Nanobody replacements against a Bradyrhizobium DUF1476 protein

The target is a DUF1476 domain-containing protein from an unclassified Bradyrhizobium, possibly just one domain of it.

Target sequence: MTTFDKREEAFEKKFALEADLKFKAEARGNRLFALWAAEQLGLTGDAAVAYAKEQLAAVFAEGGETAVIRKITGDFAAKGLNFTPDNIRIRWREFFAEALAQLKTGG

Starting nanobody, numbered sequentially along the chain: EVQLVESGGGLVQAGESLRLSCAASGSISSFLLVGWYRQPPGKQREGVAAINADDLTVYAESVKGRFAISKANAKNTVYLQMNSLRPEDTAVYYCKVQGFSRGYWGQGTQVTVSS

The two are predicted to dock like this:
């Protein structure tokens, strides 16, 4: 087996590990972001449950990232919070990066 | 790289039941939506049922009272119990999980309900 063959195998294993790591990071990042968003909205108890139901229904009807971002952006705006859709995406990416870092260090 | 694998589809007669399973490669407990969509022959994919991290559920009107979604977080698995099946329930059923930025789809399992 040549140096090129070993490099190709390492590259393939890295891509597979990255895909698995991305799924786990998405799950952890969702939790981190949800906690932050709830704090920004000042939601607790029954109000938080009602809001979670609204989010689920909205994502179910429209689906995808766009529906999630639009819902959050609108809810923040209703509370007078100055976040654009791009601000929300940037904040998510920060939580995703934090989740990745936690998973790489064993958390 | 398969993150979600559906199983449990098949051919049944109207009025019978099926239980679909979707095994995820990791935790699904914190996703905004974990659920089932279906694509009937010649039609667009449509939502069937979904559940969130707090076990809140939503259903398409056409399946309320007949279908029940549940999940087992310890097994990274979501289920769809389909009772009183009708020919119009014939479709490819897809498992989906949706986070804040990414959605993941399974490859689908065929459900065919004959009259």
């Amino acid at each position: 087996m040549t140096t090129f063959d070993k490099r190709e195998e390492a590259f393939e294993k890295k891509f597979a590990l990255e895909a698995d790591l991305k799924f786990k990071a998405e799950a952890r990042g969702n939790r981190l972001f949800a906690l932050w968003a709830a704090e920004q909205l000042g939601l607790t108890g029954d109000a938080a449950v009602a809001y979670a139901k609204e989010q689920l229904a909205a994502v179910f009807a429209e689906g995808g990232e766009t529906a999630v971002i639009r819902k959050i952006t609108g809810d923040f705006a209703a509370k007078g919070l100055n976040f654009t859709p791009d601000n929300i995406r940037i904040r998510w990416r920060e939580f995703f990066a934090e989740a990745l870092a936690q998973l790489k260090t064993g958390g | 790289e398969v993150q979600l694998v559906e199983s449990g589809g098949g051919l049944v007669q109207a009025g019978e039941s099926l239980r679909l399973s979707c095994a995820a490669s990791g935790s699904i407990s914190s996703f905004l939506l974990v659920g089932w969509y279906r694509q009937p022959p010649g039609k667009q994919r449509e939502g069937v049922a979904a559940i969130n991290a707090d076990d809140l559920t939503v259903y398409a009107e056409s399946v309320k009272g007949r279908f029940a979604i549940s999940k087992a977080n310890a097994k990274n698995t979501v289920y769809l119990q389909m009772n009183s099946l009708r020919p119009e329930d014939t479709a490819v059923y897809y498992c989906k999980v949706q986070g804040f930025s990414r959605g993941y789809w399974g490859q689908g399992t065929q459900v065919t309900v004959s009259s």

All structures and binding effects described here are computed, and none has been measured.

The first mutant combines S30D in the binder's CDR1 with N52R in CDR2. S30 only grazes the target's A27, N30 and R31, while N52 packs against the target's L56. With these replacements, the binder is predicted to hold the target less firmly. D30 forms a salt bridge with the target's R31, but R52 hardly reaches the target, and neighboring CDR2 contacts slip. A long, positive side chain near the target's K53 may cost more than the salt bridge earns. The starting sequence remains the working design.

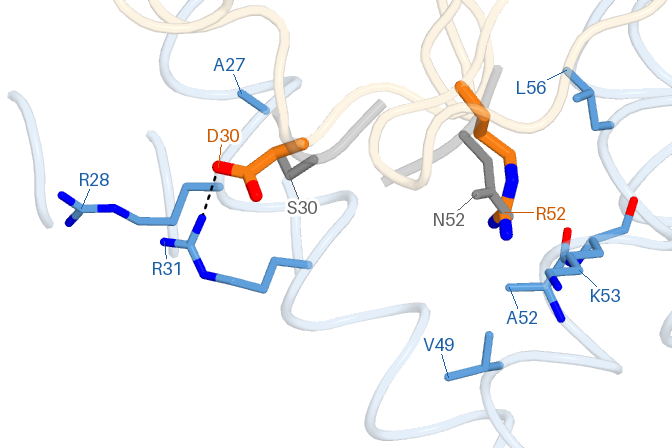
S30D and N52R near the target's A27, R31, K53 and L56, with old side chains in gray, new ones in orange and target residues in blue. Each close-up shows one of several predicted models, with close polar atoms joined by dashes; the text goes by what most predictions agree on, which may be fewer bonds.

Next come G26N in CDR1 and Y104F in CDR3. G26 brushes the target's F23, and Y104 packs on it. What the pair does to predicted binding is strengthen it. F104 keeps the F23 contact, N26 lightly touches the target's A16 and D20, and the binder's S30 and F100 gain packing on the target's F23 and E26, respectively. The benefit may come from the loops settling differently, since the new side chains add little themselves. Both replacements enter the working design.

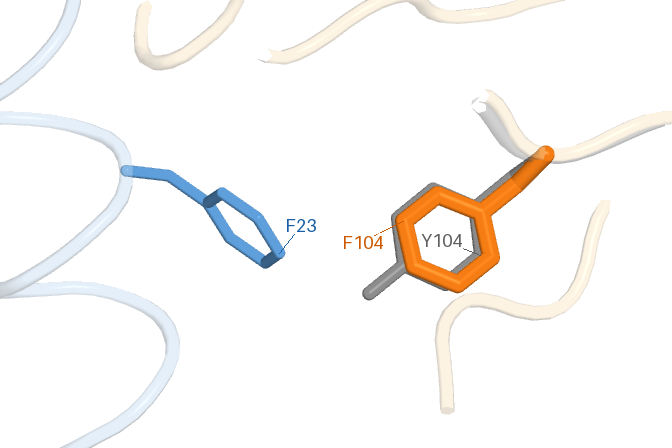
Y104F beside the target's F23, with the old binder laid onto the new pose.

Q98L and G99S change neighbors in CDR3. Q98 lies against the target's V59, G63 and G64, and G99 skims its E26 and G64. Here's the deal with this mutant: it is predicted to bind much worse. L98 retains only G64, while S99 packs on the target's F23 and hydrogen-bonds to E26. Lost packing at 98 could be responsible, as could the loss of a glycine that lets the loop bend. Neither replacement is kept.

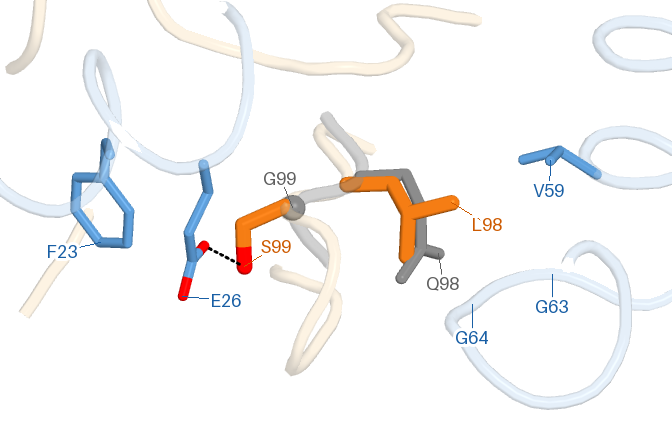
Q98L and G99S among the target's F23, E26, V59, G63 and G64.

Another mutant pairs S30G with G99L. In the working design, S30 hydrogen-bonds to the target's D20 and packs on its F23 and K24, while G99 makes only glancing contact. With these replacements, the modelled hold is less firm, and the pair is dropped. G30 gives up the serine's contacts, though the binder's N26 takes over D20 and F23. L99 packs on the target's F23 and E26 as the binder's F104 loses F23, suggesting that leucine displaces existing packing.

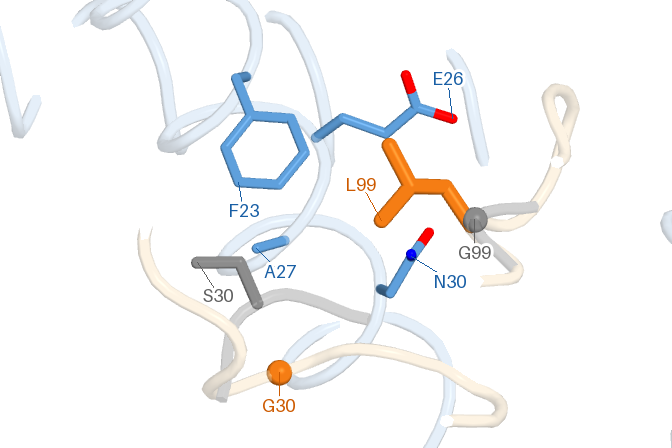
S30G and G99L near the target's F23, E26, A27 and N30, with the old binder laid onto the new pose.

G99L is then tried with T57E in CDR2, where the threonine just brushes the target's K53 and L56. Their effect on computed binding is to weaken it, so the working design stands. E57 stays as loosely engaged as the threonine, forming no salt bridge, and L99 again lies on the target's F23 and E26. All the mutants that fill position 99 have lost ground despite adding contacts there, which suggests that the loop prefers glycine's small size or flexibility.

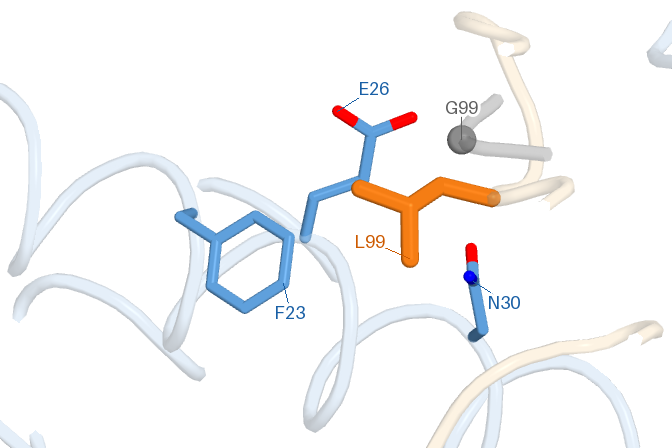
G99L beside the target's F23, E26 and N30.

F31L alters a CDR1 residue that packs on the target's F23, and D54Q alters a CDR2 residue that grazes its R31. This mutant is predicted to bind far worse and is set aside. L31 still meets F23, while Q54 has no steady contact. Leucine may cover the target's ring less well than phenylalanine, or the aspartate's charge may have helped near R31, but the contacts do not explain so large a drop.

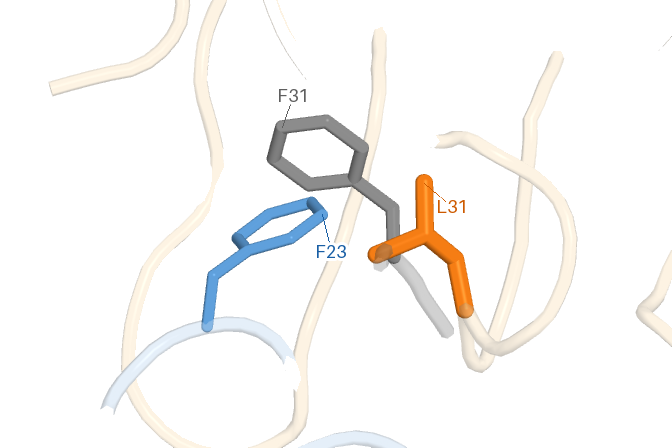
F31L against the target's F23.

S30G is now combined with F104Y. S30 touches the target's D20, F23 and K24, and F104 rests on F23. With these replacements, the binder is expected to hold the target more firmly. Y104 keeps the ring contact, and G30 only skims the target's A27, N30 and R31. The binder's N26 now hydrogen-bonds to the target's D20 and packs on F23, and framework residue V2 reaches the target's A19. Glycine may let CDR1 reseat, since N26 made the same contacts in the earlier S30G mutant, though the restored tyrosine could also contribute. Both replacements join N26 in the working design.

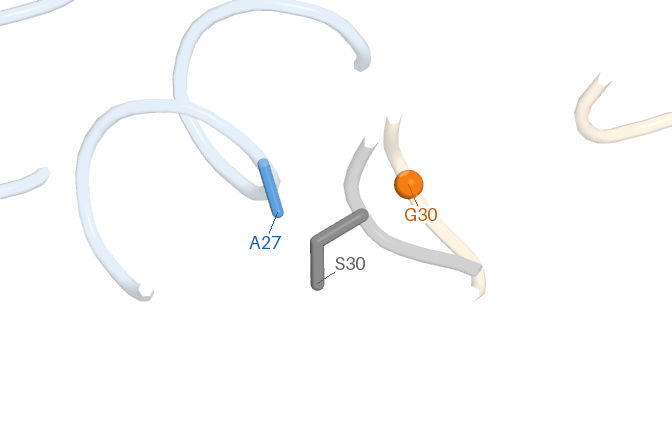
S30G near the target's A27, with the old binder laid onto the new pose.

The next replacements are S27Y in CDR1 and S101N in CDR3. S27 scarcely touches the target's F23. S101 hydrogen-bonds to the target's E65, bonds through its backbone to E26, and packs on E65 and W92. What the pair does to predicted binding is weaken it, and it is not kept. Y27 gains packing on the target's A27, but N101 retains only W92, and the binder's F100 loses its backbone bond to E26. Serine's short hydroxyl probably fits between the two glutamates better than a longer amide.

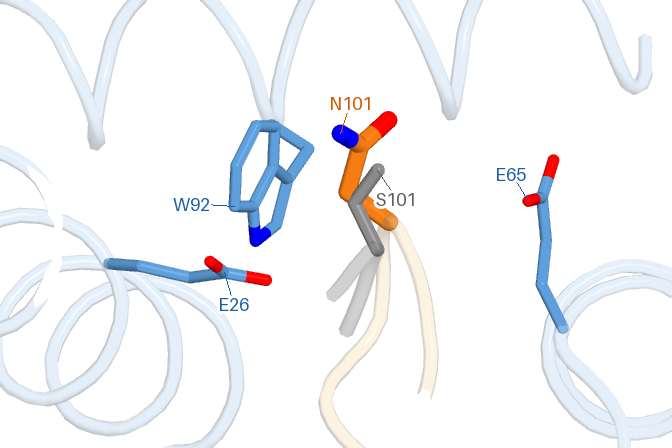
S101N near the target's E26, E65 and W92.

V97I and F100L both lie in CDR3. V97 packs on the target's F23. F100 nestles among the target's F33, E65, V68, I69, I72, I88 and W92, with backbone hydrogen bonds to E26 and N30. The forecast for this mutant is worse binding, so the working design is unchanged. I97 keeps F23, but L100, while still touching F33 and W92, loses the valine and isoleucines of the pocket. Leucine seems too small to fill this hydrophobic space.

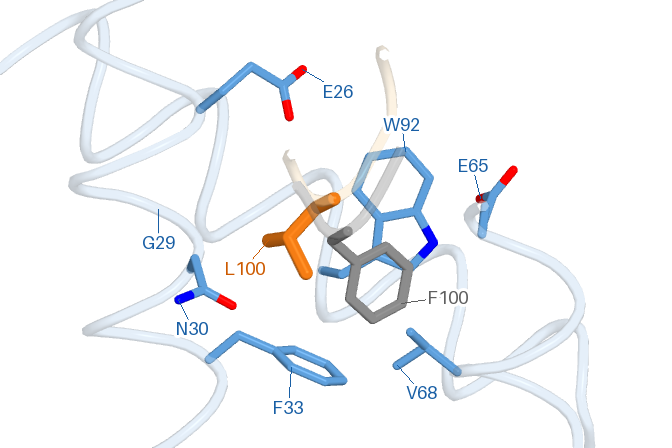
F100L among the target's E26, N30, F33, V68 and W92.

N52D and R102E each introduce an acid. N52 packs on the target's L56, while R102 in CDR3 forms a salt bridge and a backbone hydrogen bond with the target's E26 and packs on its F96. With these replacements, the predicted hold is less firm, and both are discarded. D52 keeps its contact, but E102 has no lasting one. Repulsion from E26, replacing an attraction, is the likely cause.

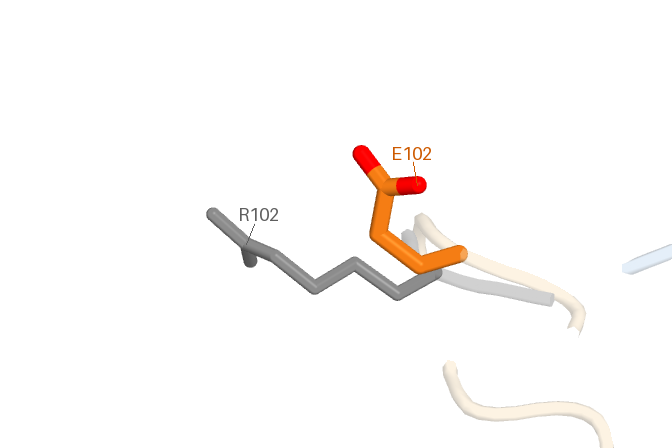
R102E with the old binder laid onto the new pose and no target residue close enough to be drawn.

L33T in CDR1 comes with L56F in CDR2. The binder's L33 packs on the target's L56, V59 and F60, and the binder's L56 on the target's V49, A52 and K53. Together, the replacements weaken computed binding sharply and are rejected. T33 no longer reaches F60, F56 loses A52, and the binder's framework residue Y37 loses its hydrogen bond to the F60 backbone. A shorter, more polar residue at 33 probably suits this greasy helix face poorly, although the bulkier ring at 56 may share the blame.

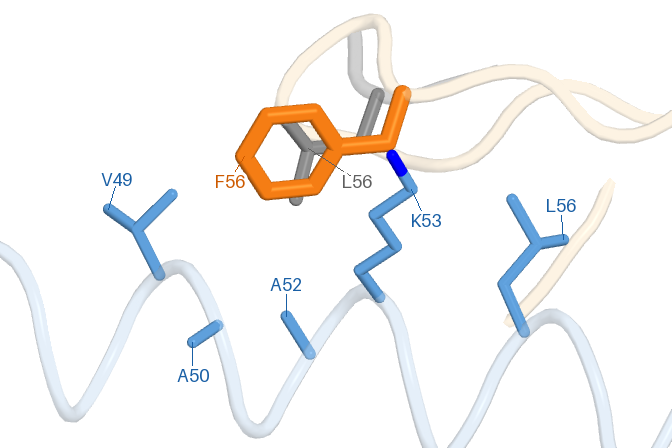
L56F beside the target's V49, A52, K53 and L56.

N26G is paired with R102F. N26 engages the target's D20 and F23, and R102 holds the salt bridge to its E26. This mutant is expected to bind much worse and is not carried forward. G26 loses the D20 bond and barely meets F23. F102 packs on the target's K22, E26 and F96 and keeps the backbone bond, but has no charge to offer. The added packing apparently cannot make up for losing polar contacts in both loops.

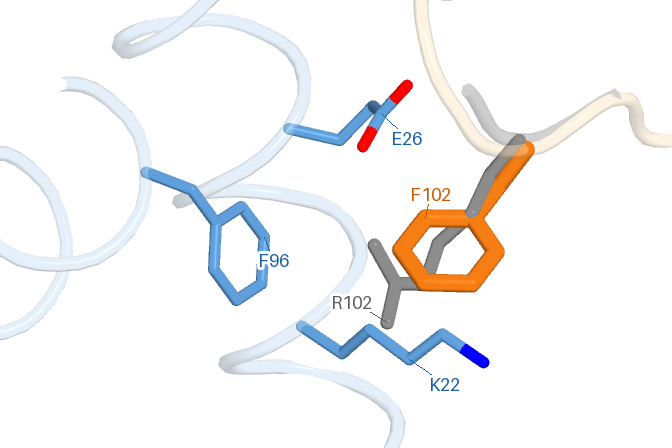
R102F among the target's K22, E26 and F96.

A50F and Y104F come next. A50 in CDR2 packs on the target's F60, and Y104 on its F23. With these replacements, the binder is predicted to hold far less firmly, and the working design stays. The mutant cannot be placed on the target with confidence, so its contacts are unknown. Since an earlier working design carried F104, the likelier problem is a large ring crowding F60 where only a methyl group sat.

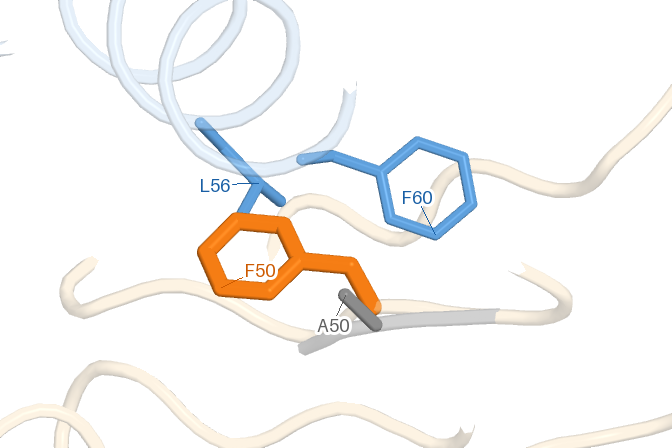
A50F near the target's L56 and F60, with the mutant laid onto the earlier design's pose.

S27K is tried alongside S101N. S27 grazes the target's F23, and S101 links its E26, E65 and W92. The modelled effect is to weaken binding, and neither is retained. K27 finds no stable partner, and N101 only brushes the target's K22, E26 and E65. Asparagine has now lost the serine's hydrogen bonds in both mutants that contain it, strengthening the suspicion that it fits poorly.

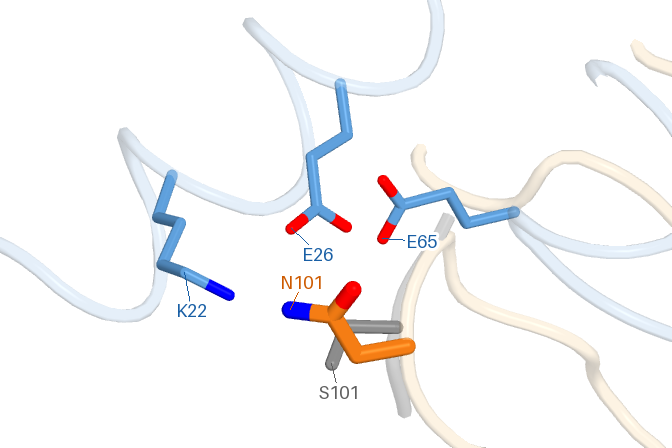
S101N near the target's K22, E26 and E65, with the old binder laid onto the new pose.

F100L and S101H change the phenylalanine in the target's hydrophobic pocket and the serine that bonds to its E26 and E65. This mutant is computed to bind worse, so it too is dropped. L100 touches the target's E26, E65 and W92 and makes a backbone bond with E65, but leaves F33, V68 and the isoleucines behind. H101 hardly engages at all. The loop tip appears to sit at the pocket's mouth instead of inside it.

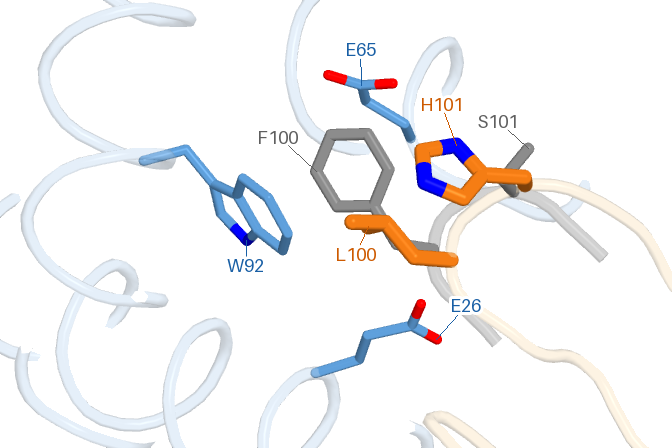
F100L and S101H near the target's E26, E65 and W92, with the old binder laid onto the new pose.

G99H and F100Y also alter adjacent residues. G99 lightly touches the target's E26, N30 and V68, and F100 fills the pocket. With these replacements, the predicted hold is much less firm, and the pair is left out. H99 packs on the target's F23 and hydrogen-bonds to E26 and the A27 backbone. Y100 lies against the target's E26, E65, W92 and F96, away from the pocket's aliphatic lining. Its hydroxyl may be hard to bury, or bulk at 99 may redirect the loop.

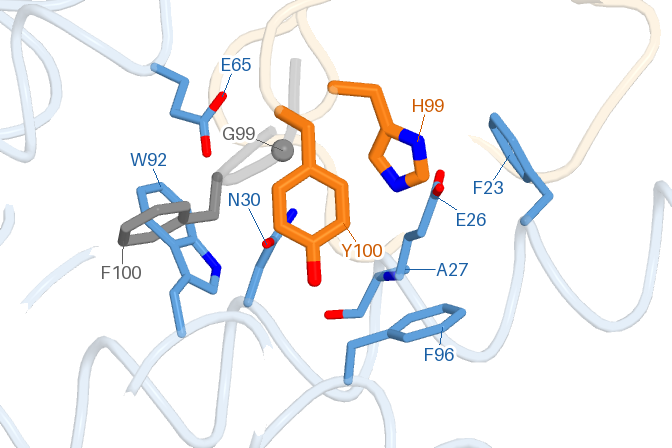
G99H and F100Y among the target's F23, E26, A27, E65, W92 and F96.

L33Y is combined with Y104M. L33 covers the target's L56, V59 and F60, and Y104 rests on its F23. These replacements greatly weaken predicted binding and are not adopted. Both new side chains keep the same partners, so their contacts alone do not explain the result. The binder's R102 does lose its salt bridge to the target's E26 and its packing on F96, perhaps because a changed shape shifts CDR3.

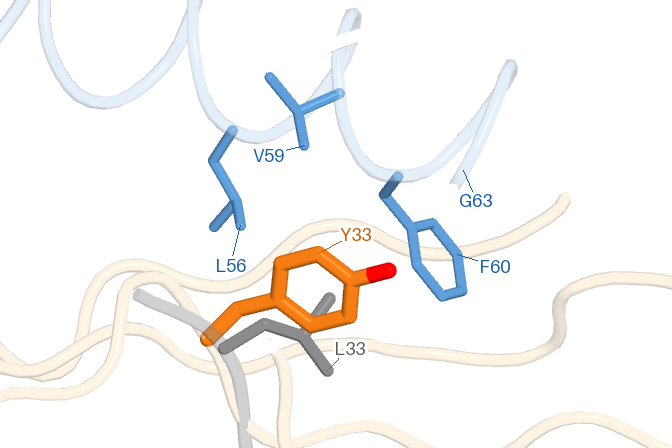
L33Y against the target's L56, V59, F60 and G63.

L33I is paired with S101W. L33 reaches the target's L56, V59 and F60, while S101 bonds to its E26 and E65. The prediction for this mutant is far worse binding, and it is set aside. I33 misses F60, as threonine did. W101 packs on the target's W92 and R93 but makes neither hydrogen bond, and the binder's F100 loses its backbone bond to E26. Early branching at 33 and bulk at 101 could each spoil the fit.

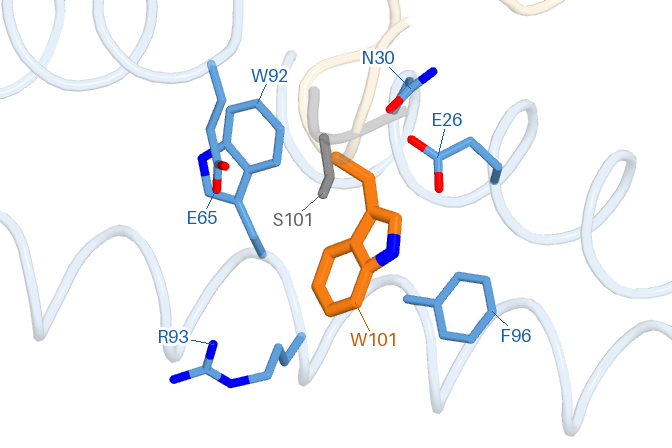
S101W among the target's E26, E65, W92 and R93.

The best design overall is the working design carrying G26N and S30G, with position 104 back to tyrosine. It is predicted to bind far better than the start, with moderate confidence in the modelled interface.

Final sequence: EVQLVESGGGLVQAGESLRLSCAASNSISGFLLVGWYRQPPGKQREGVAAINADDLTVYAESVKGRFAISKANAKNTVYLQMNSLRPEDTAVYYCKVQGFSRGYWGQGTQVTVSS

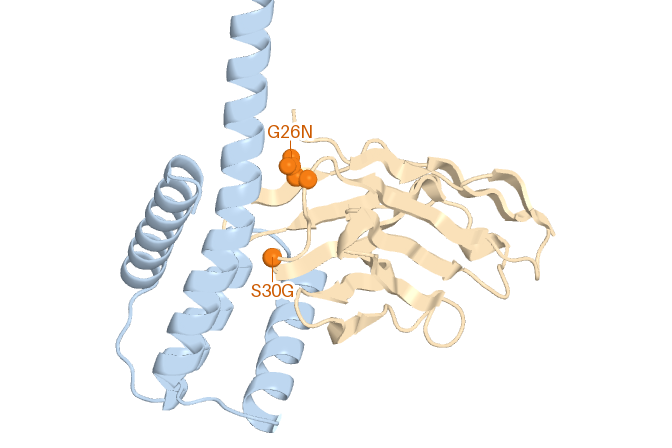
The final complex, with the target in pale blue, the binder in pale orange and the side chains that differ from the start as orange spheres.

Because replacements always came in pairs, the preferences of single positions are inferences. In the binder's CDR3, the predictions favor phenylalanine at 100 for the target's pocket of F33, V68, I69, I72, I88 and W92. They favor glycine at 99, a small hydroxyl at 101 to bond with the target's E65, and arginine at 102 to pair with its E26.

Around the target's F23, they favor the binder's V97 and aromatic rings at 31 and 104, along with asparagine at 26 to reach the target's D20 and glycine at 30. On the target's helix from V49 to F60, they favor leucines at binder positions 33 and 56 and a small alanine at 50, supported by N52, V58, Q98 and the hydrogen bond from Y37.

The predictions argue against a side chain at 99, enlarging 50 or 101, reshaping 33 or 100, and removing the positive charge at 102. New contacts repeatedly fail to improve predicted binding when they come at the expense of the filled pocket or the polar bonds beside it.